User: The target is a PilZ domain-containing protein from Nitrospirota.

Target sequence: MSMRKKKRSFEDTRKWYRYQFFGNATVTAVKENVVFSTTIANISLSGIGLYSPVPIGTGKKVEIKVSFINRHGKVKEDVTTGVIDWQTKFKKNYLLGIIFDEELNTTNQPNLIEHLIWLINTYNWPQPYKDKRIATL

Starting binder: QEEDEEELFKSPEVREFLREFEKALLGGSLTAELMEKIVDALQSKGYSTRDIILIFQYAYRKFIREIFQ

This is the structural model for those sequences.
């Protein structure tokens, strides 16, 4: 039964590996009148995990401005958009799982993609998508 | 070996920058502009790109440990 294959393949076929990422995110949820800056928990081509001092709400739309220091010591910033996929409270804060409206790409997030490529190559991290060698990325 | 990261983070100068950075993180007000100012200040005092990256990473780890444990 091909359903058996599904059990393990979700981690394999999807996915965009979630990378530890040191950077800042400025989150804007206009309809909720929420704007804040926080640190990034992890990032993938399809989503981002953020620590948050406030709840926003599952299903809410957000703009995310990601700021980080690249390999040359320069602060770079890229903007993307997404939707809160899940939200959980821990201690006095929240952890937000956000799915991007579109996968990160070299056209819209050139600095972020360049930095991720460098991190992956430098630390021999898993490829962000299936079956392609990093050199063709 | 001068790569002792512990010595870097014990510098009073570096600790001052860390405090400014953590204050902004805690207040939810860290911006790319503020990050640039901190980076520029560290560069002007002779810190290498590697040291600056390590300083920022240390600050993020410390923030996560202290606020979200």
């Amino acid at each position: 039964m091909s359903m058996r294959k599904k059990k393990r393949s979700f981690e394999d076929t999807r996915k965009w590996y979630r990378y530890q990422f040191f950077g800042n995110a400025t989150v804007t949820a206009v309809k909720e009148n929420v704007v804040f800056s926080t640190t990034i928990a992890n990032i993938s081509l399809s989503g981002i995990g953020l620590y948050s001092p406030v709840p926003i709400g599952t299903g809410k739309k957000v703009e995310i401005k990601v700021s980080f220091i690249n390999r040359h010591g320069k602060v770079k910033e890229d903007v993307t958009t997404g939707v809160i996929d899940w939200q959980t409270k821990f201690k006095k804060n929240y952890l937000l799982g956000i799915i991007f409206d579109e996968e990160l790409n070299t056209t819209n997030q050139p600095n972020l993609i360049e930095h991720l490529i460098w991190l992956i190559n430098t630390y021999n991290w898993p490829q962000p998508y299936k079956d392609k060698r990093i050199a063709t990325l | 070996q001068e790569e002792d990261e512990e010595e870097l983070f014990k510098s009073p100068e570096v600790r001052e920058f860390l405090r400014e950075f953590e204050k902004a993180l805690l207040g939810g007000s860290l911006t790319a502009e503020l990050m640039e100012k901190i980076v520029d200040a560290l560069q002007s005092k002779g810190y290498s790109t590697r040291d600056i990256i390590l300083i920022f990473q240390y600050a993020y780890r410390k923030f996560i440990r202290e606020i979200f444990q």

Model: All structures and outcomes here are computed predictions, not experimental measurements.

User: What happens with binder mutations Thr49 to His and Tyr60 to His?

Model: The design ranks lower than the start. His49 adds target Gly73 to its His72 contact. His60 keeps target Phe22 and hydrogen-bonds to Thr39, but loses tyrosine's Gly23 contact and bond to the Asn24 backbone. The shorter ring may fill this site less well.

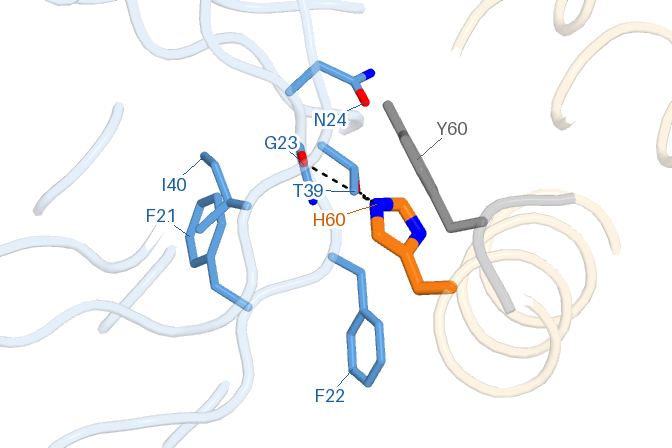
Tyr60 to His, old side chain gray and new orange, with target Phe22, Gly23, Asn24 and Thr39 in blue. Dashes in these pictures mark polar contacts in a single prediction; only those that persist from model to model count as bonds in the text.

User: What about Leu30 to Thr with Ile64 to Met?

Model: Predicted affinity falls sharply. Leu30's backbone originally hydrogen-bonds to target Asn24 and Ser37, while Ile64 rests against target Thr39 and Tyr51. The variant cannot be placed reliably, so its contacts are unknown.

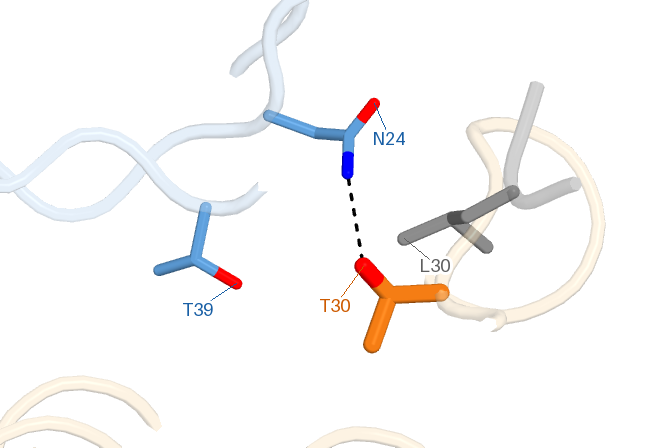
Leu30 to Thr, with target Asn24 and Thr39.

User: And Leu30 to Lys with Ile64 to Ala?

Model: This underperforms badly in silico, with no dependable binding arrangement. Lysine brings charge to the loop beside target Asn24, and alanine removes hydrophobic bulk from helix 4. Either could be responsible.

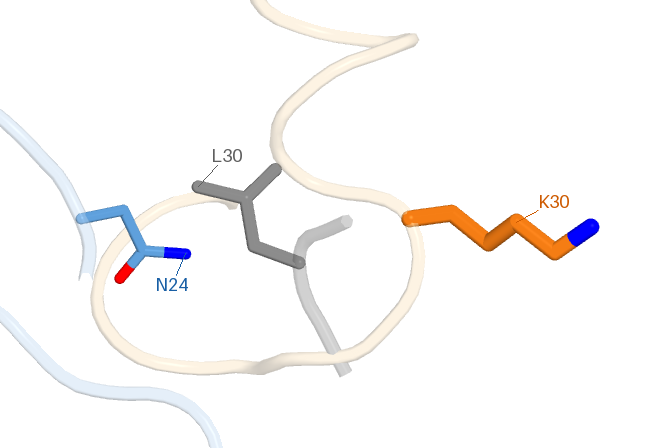
Leu30 to Lys, with target Asn24.

User: How do Phe63 to Tyr and Ile67 to Leu fare?

Model: The modelled interface improves, making this the incumbent. On helix 4, Tyr63 preserves the contact with target Thr39. Where Ile67 only grazes target Asn93, Leu67 settles against target Tyr51 and Phe90. Leucine's shape may suit those rings, although binder Gly28 loses its backbone bond to target Ser37 and neither mutation is tested alone.

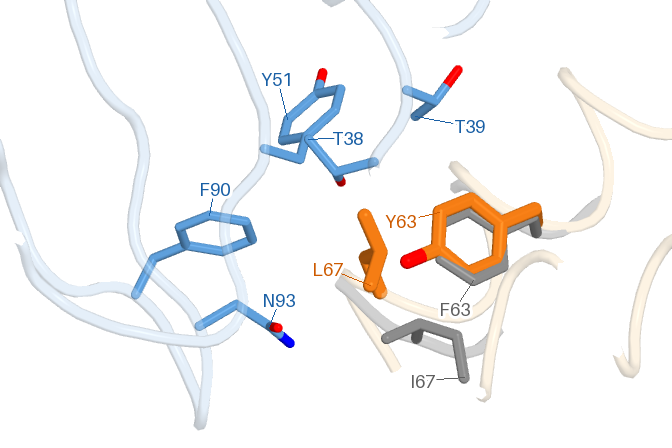
Ile67 to Leu and Phe63 to Tyr, with target Thr39, Tyr51, Phe90 and Asn93.

User: What do Ile53 to Gln and Ile64 to Asn do?

Model: They rank lower than the incumbent. Gln53 trades packing against target Arg71 for a bond to the Asn70 backbone. Asn64 keeps target Tyr51 but hydrogen-bonds to Thr39 instead of packing there. The new bonds may not repay the cost of stripping water from polar groups.

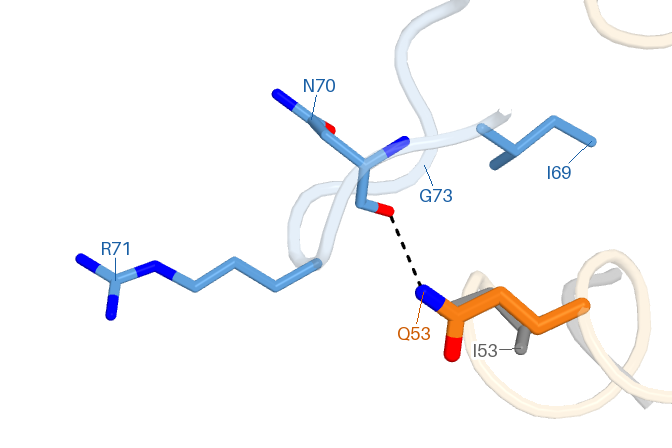
Ile53 to Gln, with target Asn70 and Arg71.

User: Ile53 to Val and Arg61 to Glu?

Model: Predicted affinity falls steeply, and the binder's position becomes uncertain. In the incumbent, these helix 4 residues meet target Arg71 and Phe22, respectively. Valine is a small trim, so the charge reversal seems the likelier cause.

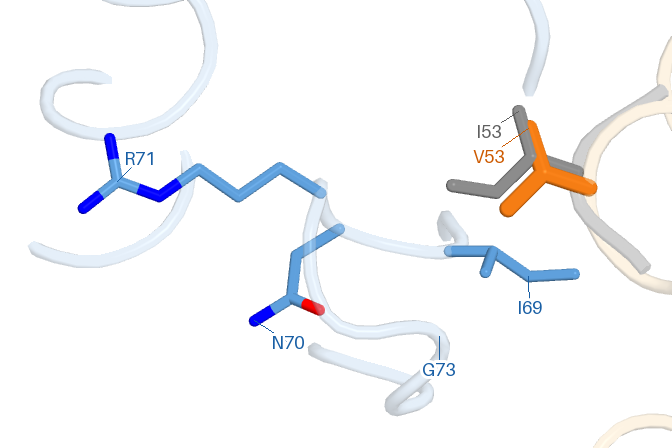
Ile53 to Val, with target Ile69, Asn70 and Arg71.

User: What about Leu30 to Phe, Val39 to Gln and Phe68 to Gly?

Model: The design ranks far lower and yields no trustworthy complex. It alters residues touching three target patches: Asn24, Ile69, and Tyr51 with Phe90. Glycine removes an entire ring and can loosen a helix, but the effects cannot be separated.

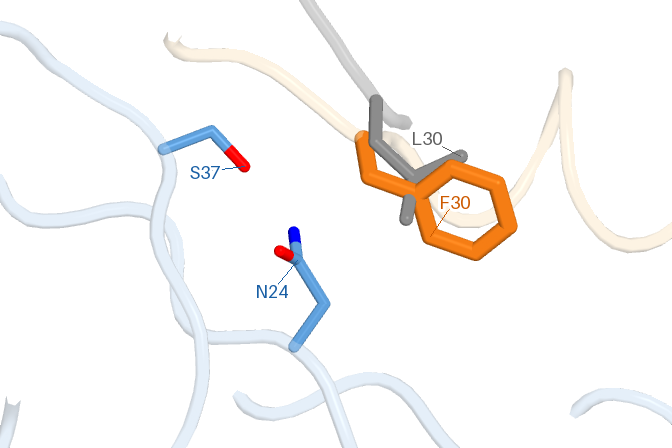
Leu30 to Phe laid onto the earlier design's pose, with target Asn24 and Ser37.

User: And Leu30 to Gln, Glu36 to Ile and Phe56 to Trp?

Model: The modelled interface deteriorates severely. The original residues lie against target Asn24, Val75 and Ile69, respectively. A more polar loop or an oversized ring could disturb that fit, though there is no reliable structure to check.

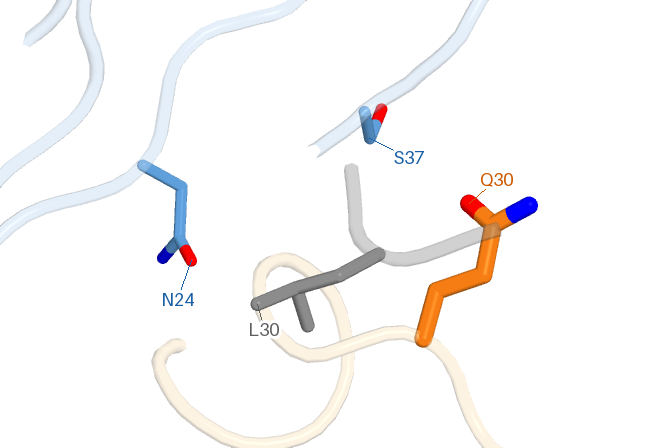
Leu30 to Gln, with target Asn24 and Ser37.

User: How about Gln57 to Arg with Phe68 to His?

Model: This outperforms the incumbent in silico and replaces it. The longer Arg57 still touches target Phe22 and adds a hydrogen bond to Tyr123. His68 stays against target Phe90 and exchanges packing on Tyr51 for a hydrogen bond. These bonds plausibly outweigh binder Leu67 losing target Phe90.

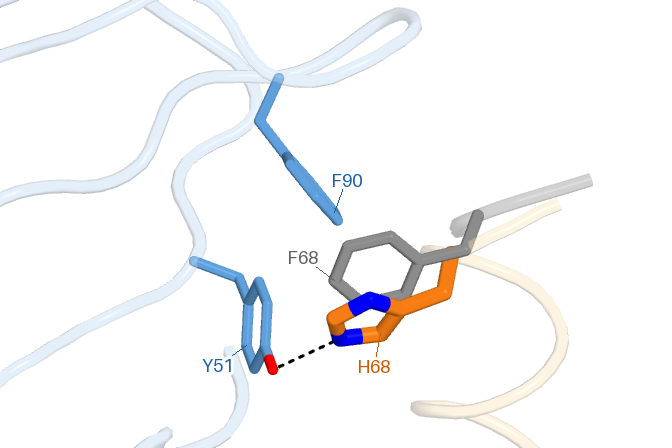
Phe68 to His, with target Tyr51 and Phe90.

User: What follows from Leu67 to Phe and Gln69 to Glu?

Model: Predicted affinity falls a long way. Phe67 adds target Phe90 and Asn93 to leucine's Tyr51 contact, and Glu69's backbone bonds to target Lys91, which glutamine only brushes. These gains do not explain the result.

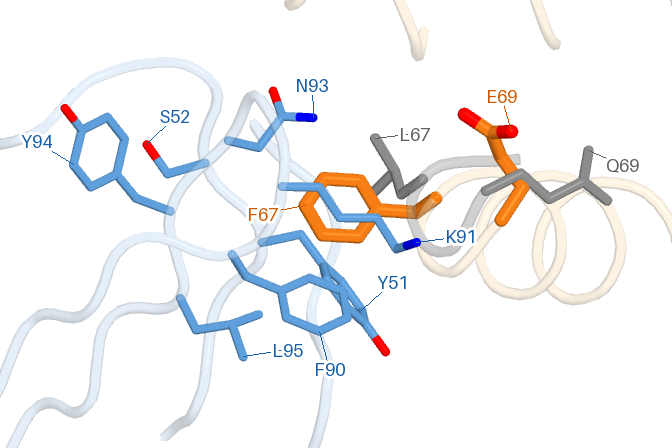
Leu67 to Phe and Gln69 to Glu, with target Tyr51, Phe90, Lys91 and Asn93.

User: Leu18 to Val, Leu25 to Asn and Ile53 to Val?

Model: Predicted affinity rises, and all three carry forward. On helix 2, Asn25 turns leucine's glancing contacts into hydrogen bonds with target Asn24 and Thr39. Position 18 has no lasting target contact either way, and Val53 only skims target Arg71. Binder His68 gains packing against target Tyr51, while Leu30 loses its bond to target Asn24. Asn25 is the likeliest contributor, its amide suiting those polar neighbors, but it is not isolated.

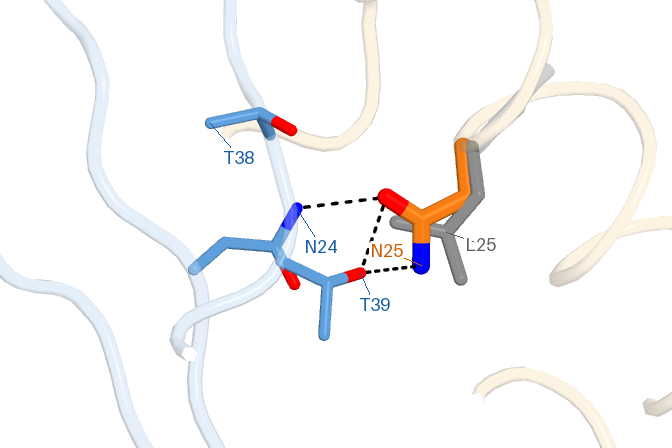
Leu25 to Asn, with target Asn24, Thr38 and Thr39.

User: What about Met35 to Lys with Tyr60 to Ile?

Model: It ranks much lower. On helix 3, Met35 lies against target Ser67, Phe68, Ile69 and Val75; lysine instead hydrogen-bonds to target Asn24 and Ser67. Ile60 retains only target Phe22, giving up Gly23, Thr39 and the Asn24 bond. Lost packing probably matters.

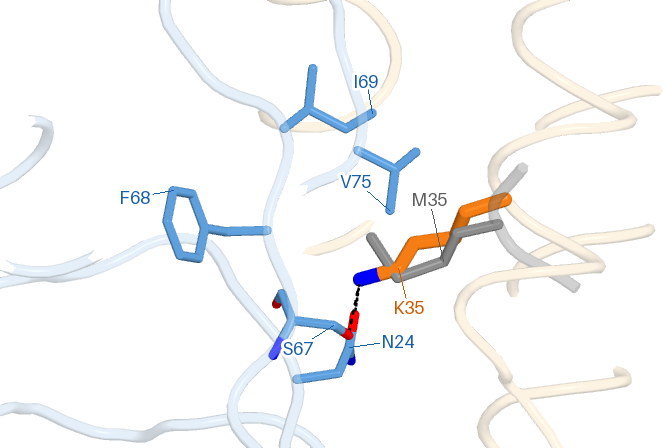
Met35 to Lys, with target Asn24, Ser67, Phe68, Ile69 and Val75.

User: And Arg61 to Lys, Ile64 to Thr and Gln69 to Ile?

Model: The modelled interface deteriorates. Lys61 keeps target Phe22, but the smaller, polar Thr64 loses target Phe22 and Thr39. Ile69 leaves a faint contact with target Lys91 for Tyr51 and Asn93, while binder Leu67 and His68 shed contacts. The end of helix 4 seems less well seated.

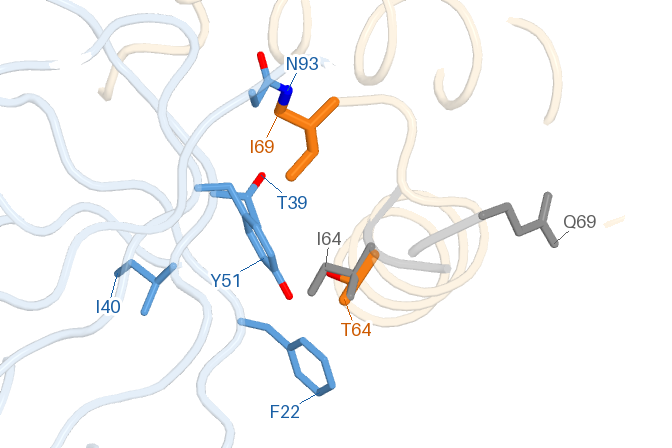
Ile64 to Thr and Gln69 to Ile, with target Phe22, Thr39, Tyr51 and Asn93.

User: How do Met35 to Lys, Thr49 to Ser and Asp51 to Gln compare?

Model: Predicted affinity is essentially unchanged, so the incumbent stays. Lys35 again bonds to target Asn24 and Ser67, now retaining some of methionine's packing. Ser49 swaps packing on target His72 for a bond to its backbone, and binder position 51 still makes no stable contact. Lysine's apparent tolerance here suggests that Tyr60 to Ile drives the earlier drop.

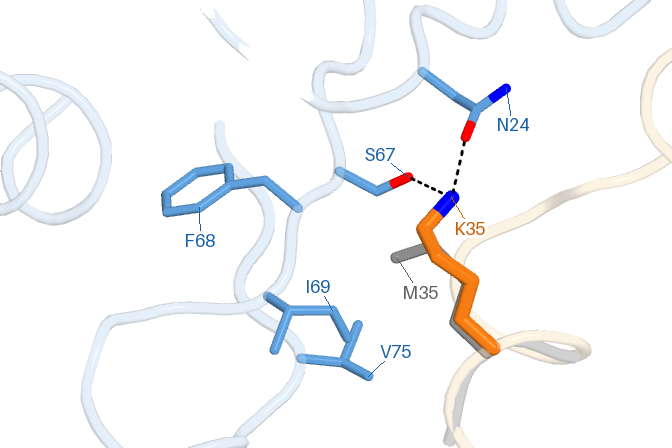
Met35 to Lys, with target Asn24, Ser67 and Val75.

User: Val39 to Phe and Tyr60 to Met?

Model: The design underperforms heavily in silico and cannot be positioned with confidence. Binder Val39 lightly touches target Ile69, Gly73 and Val75, where phenylalanine might crowd. Methionine lacks the ring and hydroxyl that Tyr60 offers target Phe22 and Asn24.

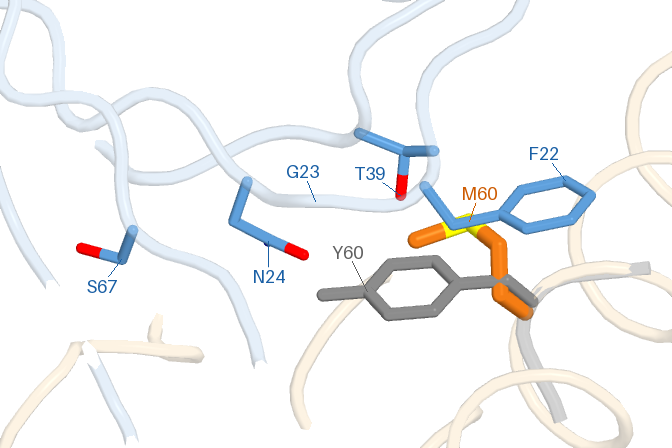
Tyr60 to Met laid onto the earlier design's pose, with target Phe22, Gly23, Asn24 and Thr39.

User: What about Asn25 to His, Ile52 to Gln and Leu67 to Tyr?

Model: This ranks far lower, with no credible placement. In the incumbent, Asn25 bonds to target Asn24 and Thr39, Ile52 just reaches target Gly73, and Leu67 meets target Tyr51. Both designs with an aromatic residue at binder position 67 fare poorly, hinting at a size limit, though both carry other mutations.

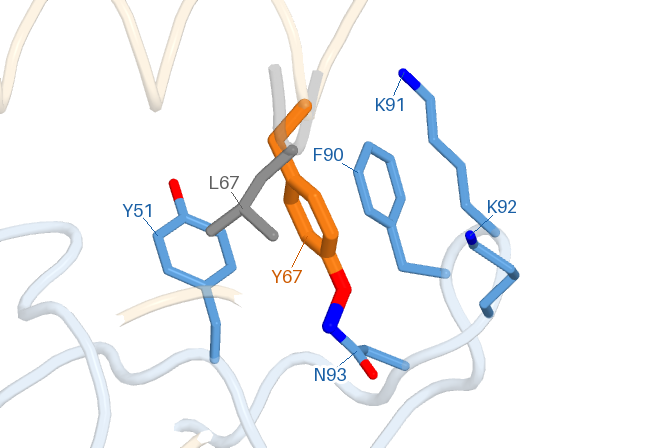
Leu67 to Tyr, with target Tyr51, Phe90 and Asn93.

User: And Tyr60 to Asn with Gln69 to Trp?

Model: Predicted affinity falls drastically, leaving the new contacts unresolved. Gln69 scarcely reaches target Lys91, whereas Tyr60 spans target Phe22, Gly23, Asn24 and Thr39, so losing tyrosine is the more plausible cause.

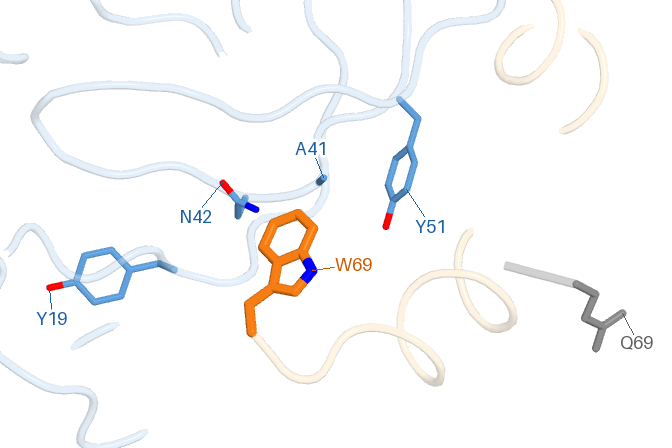
Gln69 to Trp laid onto the earlier design's pose, with target Tyr19, Ala41, Asn42 and Tyr51.

User: Which design is best overall?

Model: The incumbent, which ranks far higher than the start. It carries Leu18 to Val, Leu25 to Asn, Ile53 to Val, Gln57 to Arg, Phe63 to Tyr, Ile67 to Leu and Phe68 to His.

Its sequence: QEEDEEELFKSPEVREFVREFEKANLGGSLTAELMEKIVDALQSKGYSTRDIVLIFRYAYRKYIRELHQ

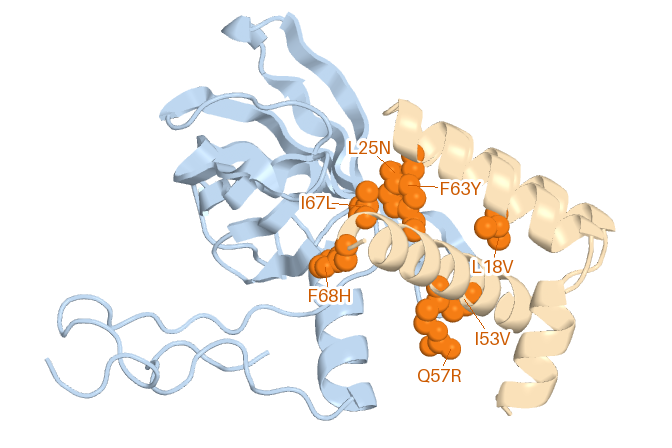
The final complex, target pale blue and binder pale orange, with side chains that differ from the start as orange spheres.

User: What does this target want from a binder?

Model: The predictions favor a largely hydrophobic helix 4 face against target Phe22, Thr39 and Tyr51, with tyrosines at binder positions 60 and 63 and aliphatic side chains at 64 and 67. Binder Met35 and Phe56 cover target Ile69, and the Leu30 loop offers backbone bonds to target Ser37.

Around that packing, they favor hydrogen-bonding side chains: Asn25 toward target Asn24 and Thr39, Arg57 toward target Tyr123, and His68 toward target Tyr51.

In the binder, they disfavor replacing Tyr60, Leu30 or Ile64, reversing the charge at 61, or putting a ring at 67. Because every design combines mutations, each single-position preference remains an inference.